# Editing a minibinder against a YhcH/YjgK/YiaL family protein

The target is a YhcH/YjgK/YiaL family protein from Spirochaetia.

Target sequence: MLFDVLDTMEWYIPLYPLMRQVIGIMDRSLPHDDEPGQYLVDGIKYEVLSYANGKDAEIQQAREDQMHIVLEGEELISLQEDKDPSVVLIATEGRFVIFKAGEYYKSSLQVGSSNVVKKVVFTLTQPQS

The starting binder, 63 residues long: NDYDIREIIILRIREENGRRVADLLVLFRDGRPEAWLPADDVRDFWRGYDDLPDVMREQLERQ

Computed backbone of the complex, before any changes:
């Protein structure tokens, strides 16, 4: 799992070549204006999500390397190891989280009284693989 | 002893010498760089500790 500020995205291009496409899409503000749904733009897949956060959430597994960017609001994310989280972070505007394929996590957790989040999730692997 | 903490960004749980240790990444009001602090120091010196998100407080209250 990687957690960093959006200003550093260029540093990760050697690790995630599709980061170039993420940067280009974000510079155009496309996900911010998109309705919730799935998109294929410039050869990268992304999903726009809008939902209410809660006090609990189901454990999810990243099927592919994926990048989460909060567009509006905030959510609490936990990286799950066995029965307990090893990291609990507050995802807000201006930061990103990358999960590696196979990692288990919870998202959609409320930070305080804030209950709504809009985010984009980019798939960082080639669609043909 | 008041670090002028604005908010907590990350809770990290790690093992040190076979013991569970918790660190908090803190954002400061005065614009100094964010820093990792032992969770016990944040508890001792920051009044906002009791208002941490429930998920974080539950993990911090474990042994």
């Amino acid at each position: 799992m990687l957690f960093d500020v959006l200003d550093t995205m260029e540093w990760y291009i050697p690790l995630y070549p599709l980061m170039r496409q993420v940067i280009g899409i974000m510079d155009r503000s496309l996900p911010h204006d998109d309705e919730p749904g799935q998109y294929l733009v410039d050869g990268i897949k992304y999903e726009v999500l809008s939902y209410a956060n809660g006090k609990d959430a189901e454990i999810q597994q990243a099927r592919e390397d994926q990048m989460h960017i909060v567009l509006e609001g905030e959510e609490l994310i936990s990286l799950q190891e066995d029965k307990d989280p090893s990291v609990v972070l507050i995802a807000t505007e201006g930061r990103f989280v990358i999960f590696k394929a196979g990692e288990y996590y919870k998202s959609s957790l409320q930070v305080g009284s804030s209950n709504v989040v809009k985010k984009v999730v980019f798939t960082l692997t080639q669609p043909q693989s | 002893n008041d670090y002028d903490i604005r908010e907590i960004i990350i809770l990290r749980i790690r093992e040190e010498n076979g013991r569970r240790v918790a660190d908090l990444l803190v954002l400061f009001r005065d614009g100094r760089p964010e820093a990792w602090l032992p969770a016990d120091d944040v508890r001792d010196f920051w009044r906002g500790y009791d208002d941490l998100p429930d998920v974080m407080r539950e993990q911090l209250e474990r042994q």

The site centres on the target strand running from Asp84 to Ile90, together with target Phe3, Leu76, Arg95 and Val111. All structures and outcomes here are computed predictions, not laboratory measurements. Each design makes one edit to the current lead, the best binder so far, which at first is the starting sequence.

## 1. Position 11

Problem: Binder Leu11, in the first strand, rests against target Val88 and shares a backbone hydrogen bond with it. Does tyrosine in place of Leu11 strengthen binding?

Solution: No, predicted binding gets much weaker. No reliable bound arrangement emerges, perhaps because the large ring does not fit where the strands meet.

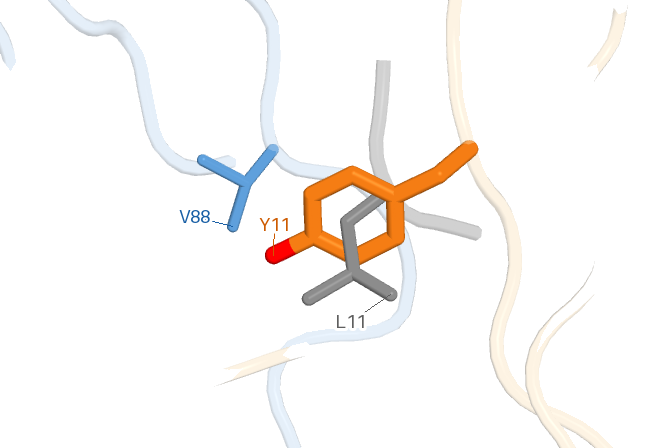
Tyrosine (orange) in place of Leu11 (gray), with target Val88 (blue). Only one of the repeated predictions is pictured each time, with dashes for its possible hydrogen bonds; some don't hold up in repeat predictions, and the text doesn't count them.

## 2. Position 34

Problem: Binder Glu34, in a loop, forms a salt bridge with target Arg95. Does histidine in place of Glu34 hurt or help?

Solution: Neither, by prediction, so glutamate stays. Histidine makes no lasting target contact, but binder Glu7 takes over the salt bridge, which may compensate. Binder Val55 also gains contact with target Leu109.

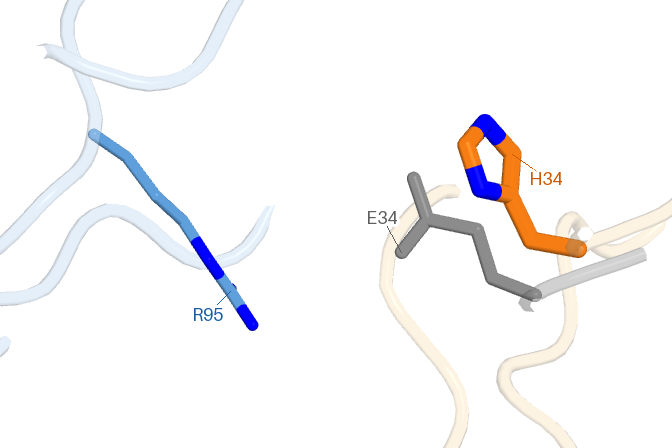
Histidine in place of Glu34, with target Arg95.

## 3. Position 12

Problem: Binder Arg12, in the first strand, grazes target Ser86. Does lysine in place of Arg12 compromise binding?

Solution: No, it is predicted to roughly match the current lead, which stands. Lysine brushes target Ser86 and Val87, and exchanging positive side chains with so little contact probably changes little.

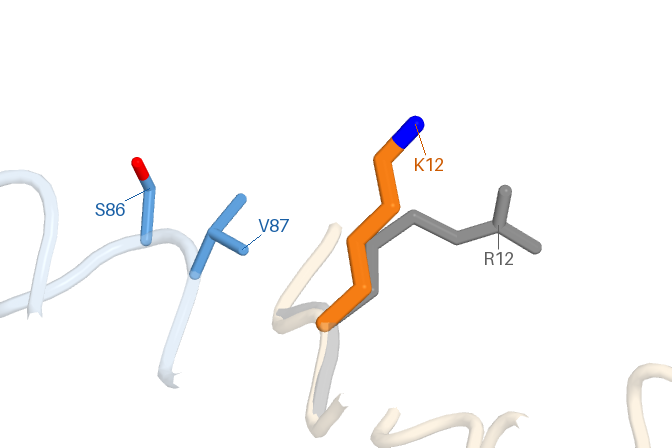
Lysine in place of Arg12, with target Ser86 and Val87.

## 4. Position 10

Problem: Binder Ile10, in the first strand, lies against target Phe3 and Leu89. Does methionine in place of Ile10 strengthen binding?

Solution: Yes, predicted binding strengthens, and this design becomes the current lead. Methionine keeps both contacts and adds target Val87. Without isoleucine's branch beside the backbone, it may fit this hydrophobic patch with less crowding.

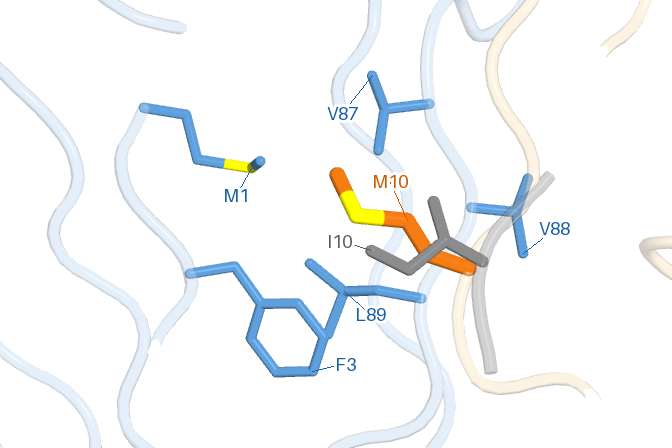
Methionine in place of Ile10, with target residues including Phe3, Val87 and Leu89.

## 5. Position 11

Problem: Binder Leu11 still meets target Val88 through both backbone and side chain. With Met10 now in the binder, does tyrosine in place of Leu11 hurt or help?

Solution: It hurts predicted binding badly. Tyrosine keeps both contacts, but the binder shifts, possibly to accommodate the ring. Binder Ile13, Glu34 and Pro53 lose side-chain contacts with target Ser86, Arg95 and Leu76, respectively. Binder Glu7 now pairs with target Arg95, and binder Ile9 meets target Phe3 and Arg95.

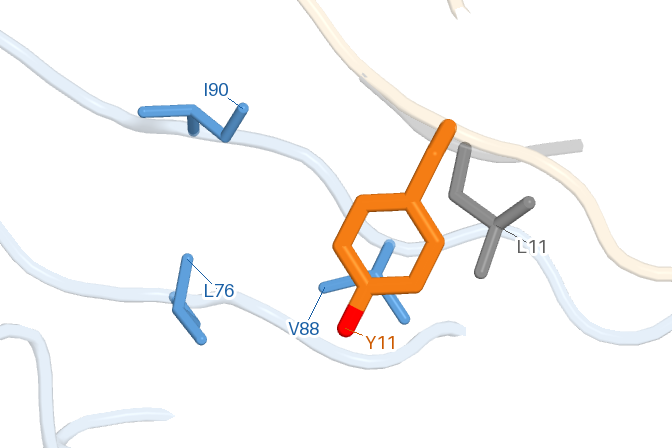
Tyrosine in place of Leu11, with target Leu76, Val88 and Ile90.

## 6. Position 8

Problem: Binder Ile8, in the first strand, only skims target Ile90. Does valine in place of Ile8 compromise binding?

Solution: No, it is a predicted improvement and becomes the current lead. Valine makes the same faint contact, while binder Ile9 gains packing against target Phe3. The smaller side chain may help indirectly by letting the strand settle.

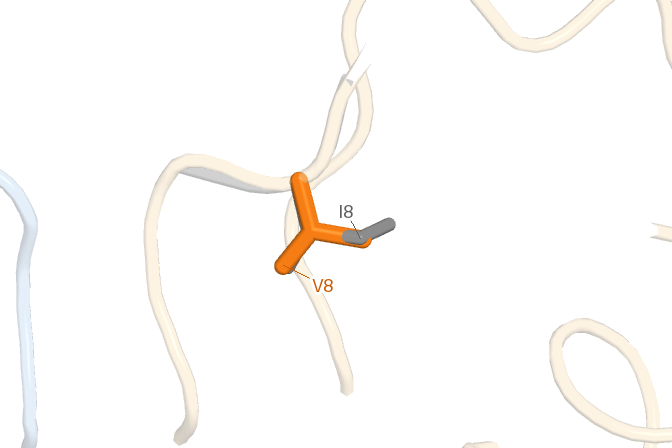
Valine in place of Ile8, with no target residue near enough to draw.

## 7. Position 13

Problem: Binder Ile13, in the first strand, leans on target Ser86 and shares a backbone hydrogen bond with it. Does glutamate in place of Ile13 strengthen binding?

Solution: No, modelled binding gets much weaker. The hydrogen bond survives, but the packing goes, as does that of binder Leu11 against target Val88. Binder Gln59 gains a hydrogen bond to the backbone of target Pro85. A negative charge may be unwelcome along the stretch carrying target Asp84.

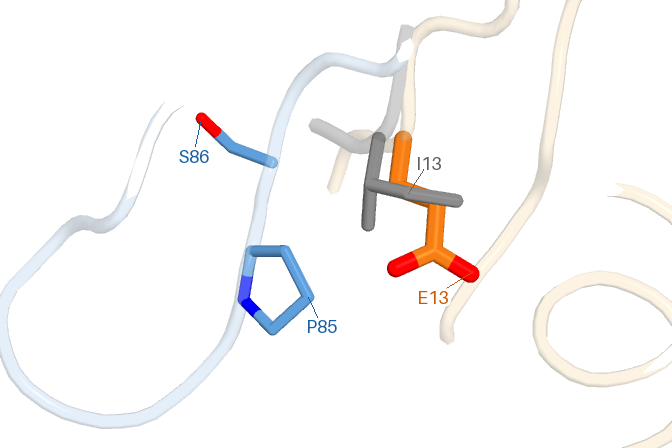
Glutamate in place of Ile13, with target Pro85 and Ser86.

## 8. Position 11

Problem: Binder Leu11 has its hydrogen bond and packing with target Val88. Does valine in place of Leu11 hurt or help?

Solution: It hurts predicted binding greatly. Valine keeps only the backbone bond and is probably too short to fill leucine's space. New contacts from binder Met56 to target Leu76, and from binder Gln59 to target Pro85 and Val88, do not make up the difference.

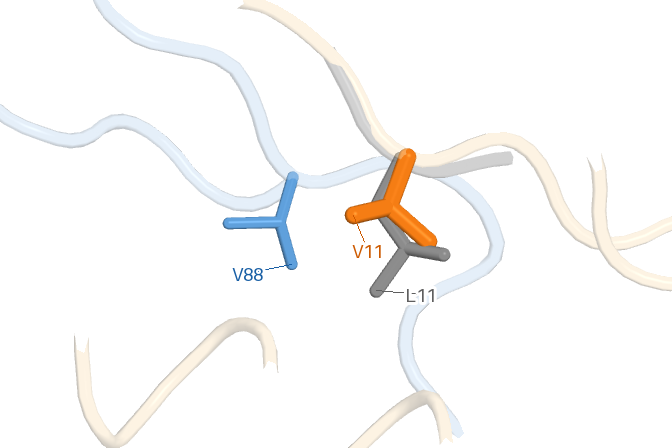
Valine in place of Leu11, with target Val88.

## 9. Position 6

Problem: Binder Arg6, in the first strand, has no consistent target contact. Does glutamate in place of Arg6 compromise binding?

Solution: No, computed binding is about level, and arginine stays. Glutamate finds no steady partner either, which likely explains why reversing the charge matters so little.

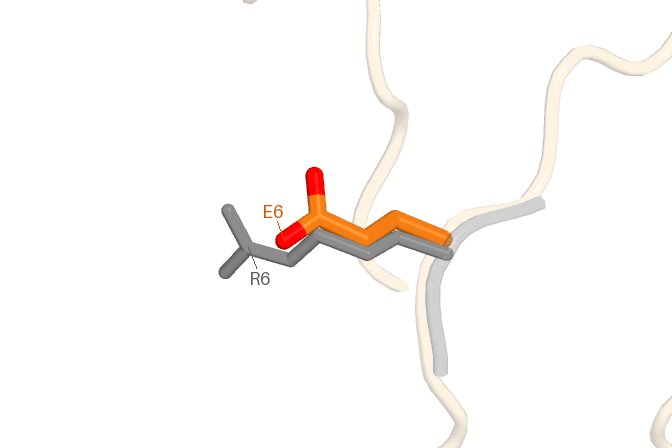
Glutamate in place of Arg6, with no target residue near enough to draw.

## 10. Position 56

Problem: Binder Met56, in the second helix, sits against target Val88 and Ile90. Does alanine in place of Met56 strengthen binding?

Solution: No, predicted binding is far weaker, and the binder cannot be placed with confidence. A lone methyl group presumably fails to cover these hydrophobic target residues.

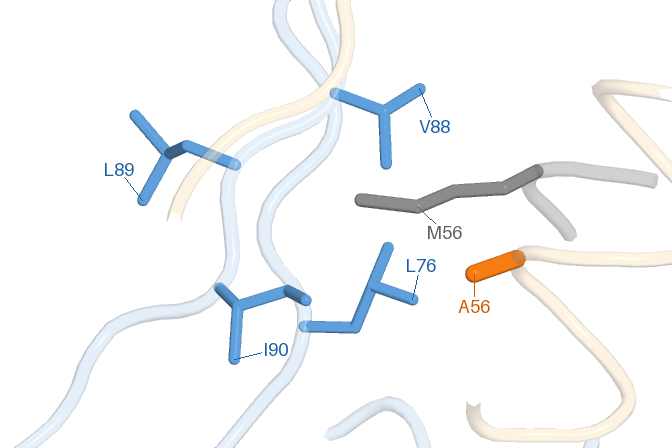
Alanine in place of Met56, with target Leu76, Val88, Leu89 and Ile90.

## 11. Position 10

Problem: Binder Met10 contacts target Phe3, Val87 and Leu89. Does glycine in place of Met10 hurt or help?

Solution: It helps predicted binding, and this design becomes the current lead. Glycine only brushes target Val88 and Leu89, and binder Ile13 stops packing against target Ser86, but binder Leu25 now reaches target Phe3. Glycine usually suits strands poorly, yet here relief from crowding may matter more than direct contact.

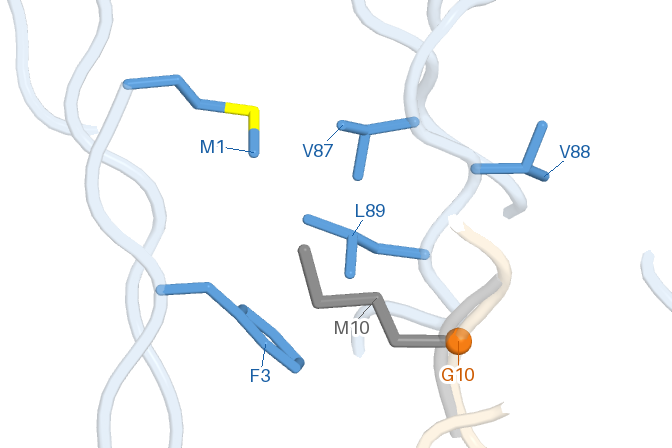
Glycine in place of Met10, with target residues including Phe3, Val87, Val88 and Leu89.

## 12. Position 59

Problem: Binder Gln59, in the second helix, rests on target Pro85. Does leucine in place of Gln59 compromise binding?

Solution: No, it roughly matches the current lead in prediction, so glutamine stays. Leucine covers the same proline, suggesting that either side chain can serve, although binder Leu11 loses its packing against target Val88.

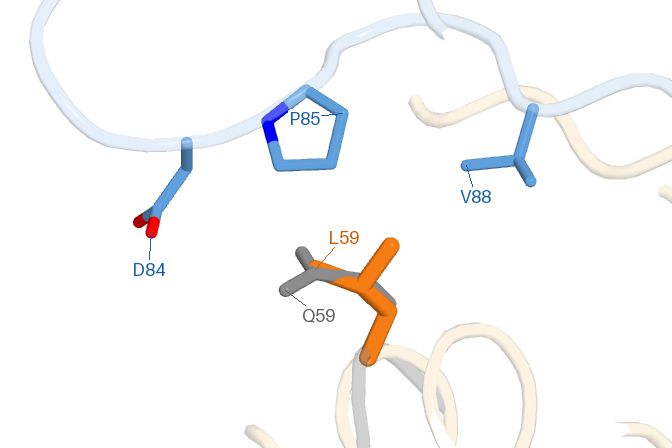
Leucine in place of Gln59, with target Asp84, Pro85 and Val88.

## 13. Position 11

Problem: The binder now carries Val8 and Gly10, and its Leu11 retains both contacts with target Val88. Does tyrosine in place of Leu11 strengthen binding in this setting?

Solution: No, expected binding falls sharply, with no dependable placement on the target. Smaller residues nearby apparently do not make room for the ring.

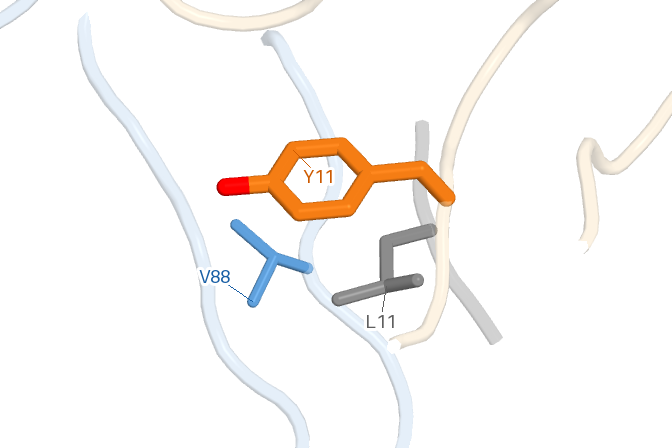
Tyrosine in place of Leu11, with target Val88.

## 14. Position 11

Problem: Binder Leu11 pairs with and presses against target Val88. Does phenylalanine in place of Leu11 hurt or help?

Solution: It hurts predicted binding severely. Both contacts persist, so they do not explain the drop. Since phenylalanine lacks tyrosine's hydroxyl, the size or shape of the ring is the likelier shared difficulty.

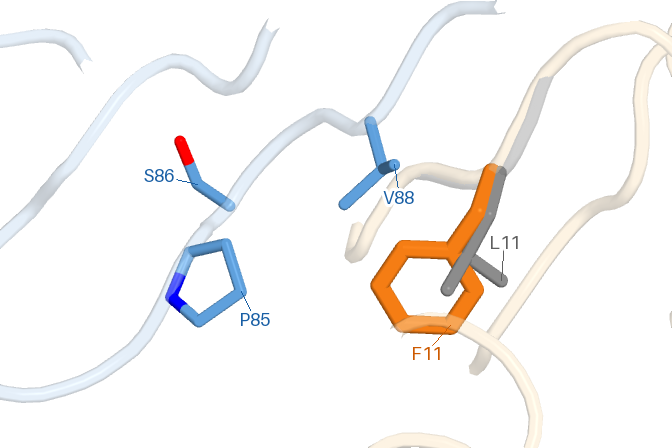
Phenylalanine in place of Leu11, with target Pro85, Ser86 and Val88.

## 15. Position 27

Problem: Binder Leu27, in the second strand, lightly touches target Arg95. Does phenylalanine in place of Leu27 compromise binding?

Solution: Yes, it compromises predicted binding. The light contact remains and offers no explanation, though the ring may fit less well within the binder itself.

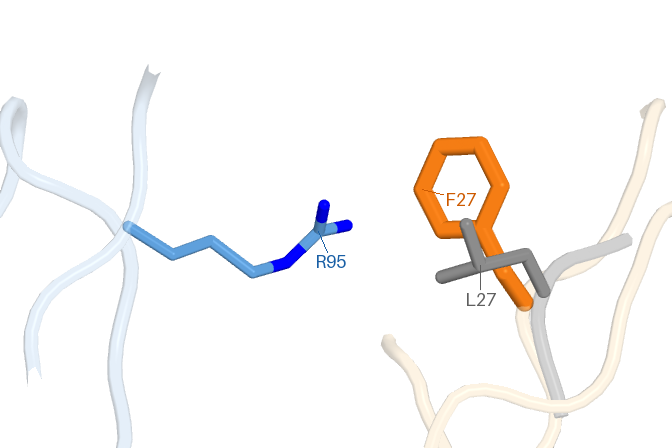
Phenylalanine in place of Leu27, with target Arg95.

## 16. Position 9

Problem: Binder Ile9, in the first strand, lies against target Phe3 and shares a backbone hydrogen bond with target Ile90. Does proline in place of Ile9 strengthen binding?

Solution: No, predicted binding gets weaker. The hydrogen bond remains but the packing is lost, while binder Pro53 and Met56 gain contacts with target Ile90 and Leu89, respectively. Proline's constrained backbone and missing amide hydrogen may also disturb the strand.

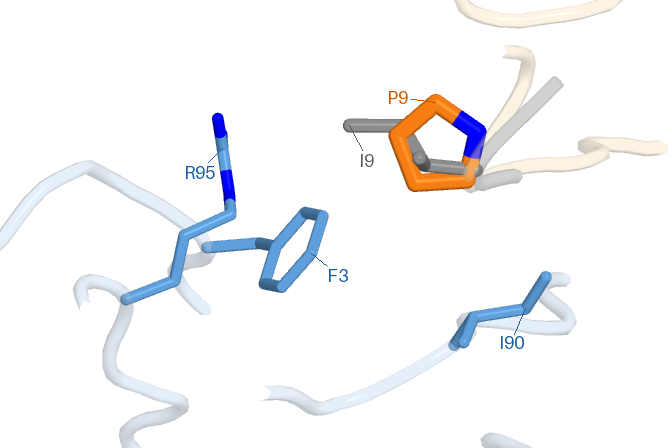
Proline in place of Ile9, with target Phe3, Ile90 and Arg95.

## The final design

Design 11 is the best overall, with valine in place of Ile8 and glycine in place of Ile10. It is predicted to bind far better than the starting binder, and its interface is modelled with confidence.

Final sequence: NDYDIREVIGLRIREENGRRVADLLVLFRDGRPEAWLPADDVRDFWRGYDDLPDVMREQLERQ

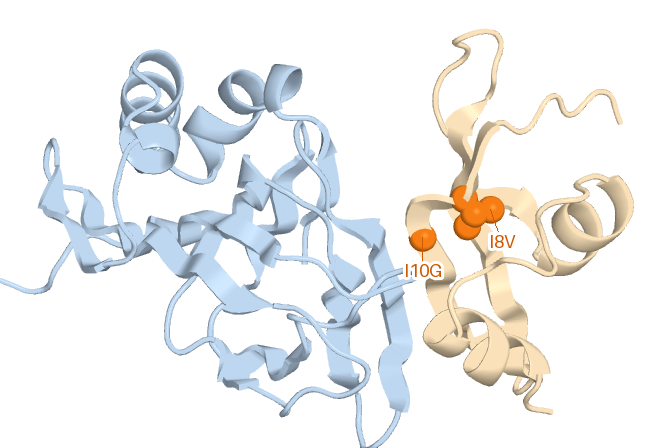
The final complex, with the target pale blue, the binder pale orange and the side chains that differ from the start as orange spheres.

## What this target wants

The predictions favor a binder strand that pairs with the target's, with backbone hydrogen bonds from binder Ile9, Leu11 and Ile13 to target Ile90, Val88 and Ser86, respectively. Hydrophobic side chains flank this pairing: binder Ile9 and Leu25 cover target Phe3, while binder Leu11, Pro53, Val55 and Met56 cover target Leu76, Val88 and Ile90. Binder position 11 prefers leucine to every alternative tried, and position 56 appears to need a long hydrophobic side chain. Binder positions 8 and 10 do best with valine and glycine.

At the edges, binder Glu34 and Arg62 form salt bridges with target Arg95 and Asp84, though the first appears replaceable and the second is untested. Binder positions 6, 12 and 59 tolerate the edits tried. In the binder, the predictions argue against aromatic rings or valine at 11, glutamate at 13 and alanine at 56, and less strongly against proline at 9 and phenylalanine at 27.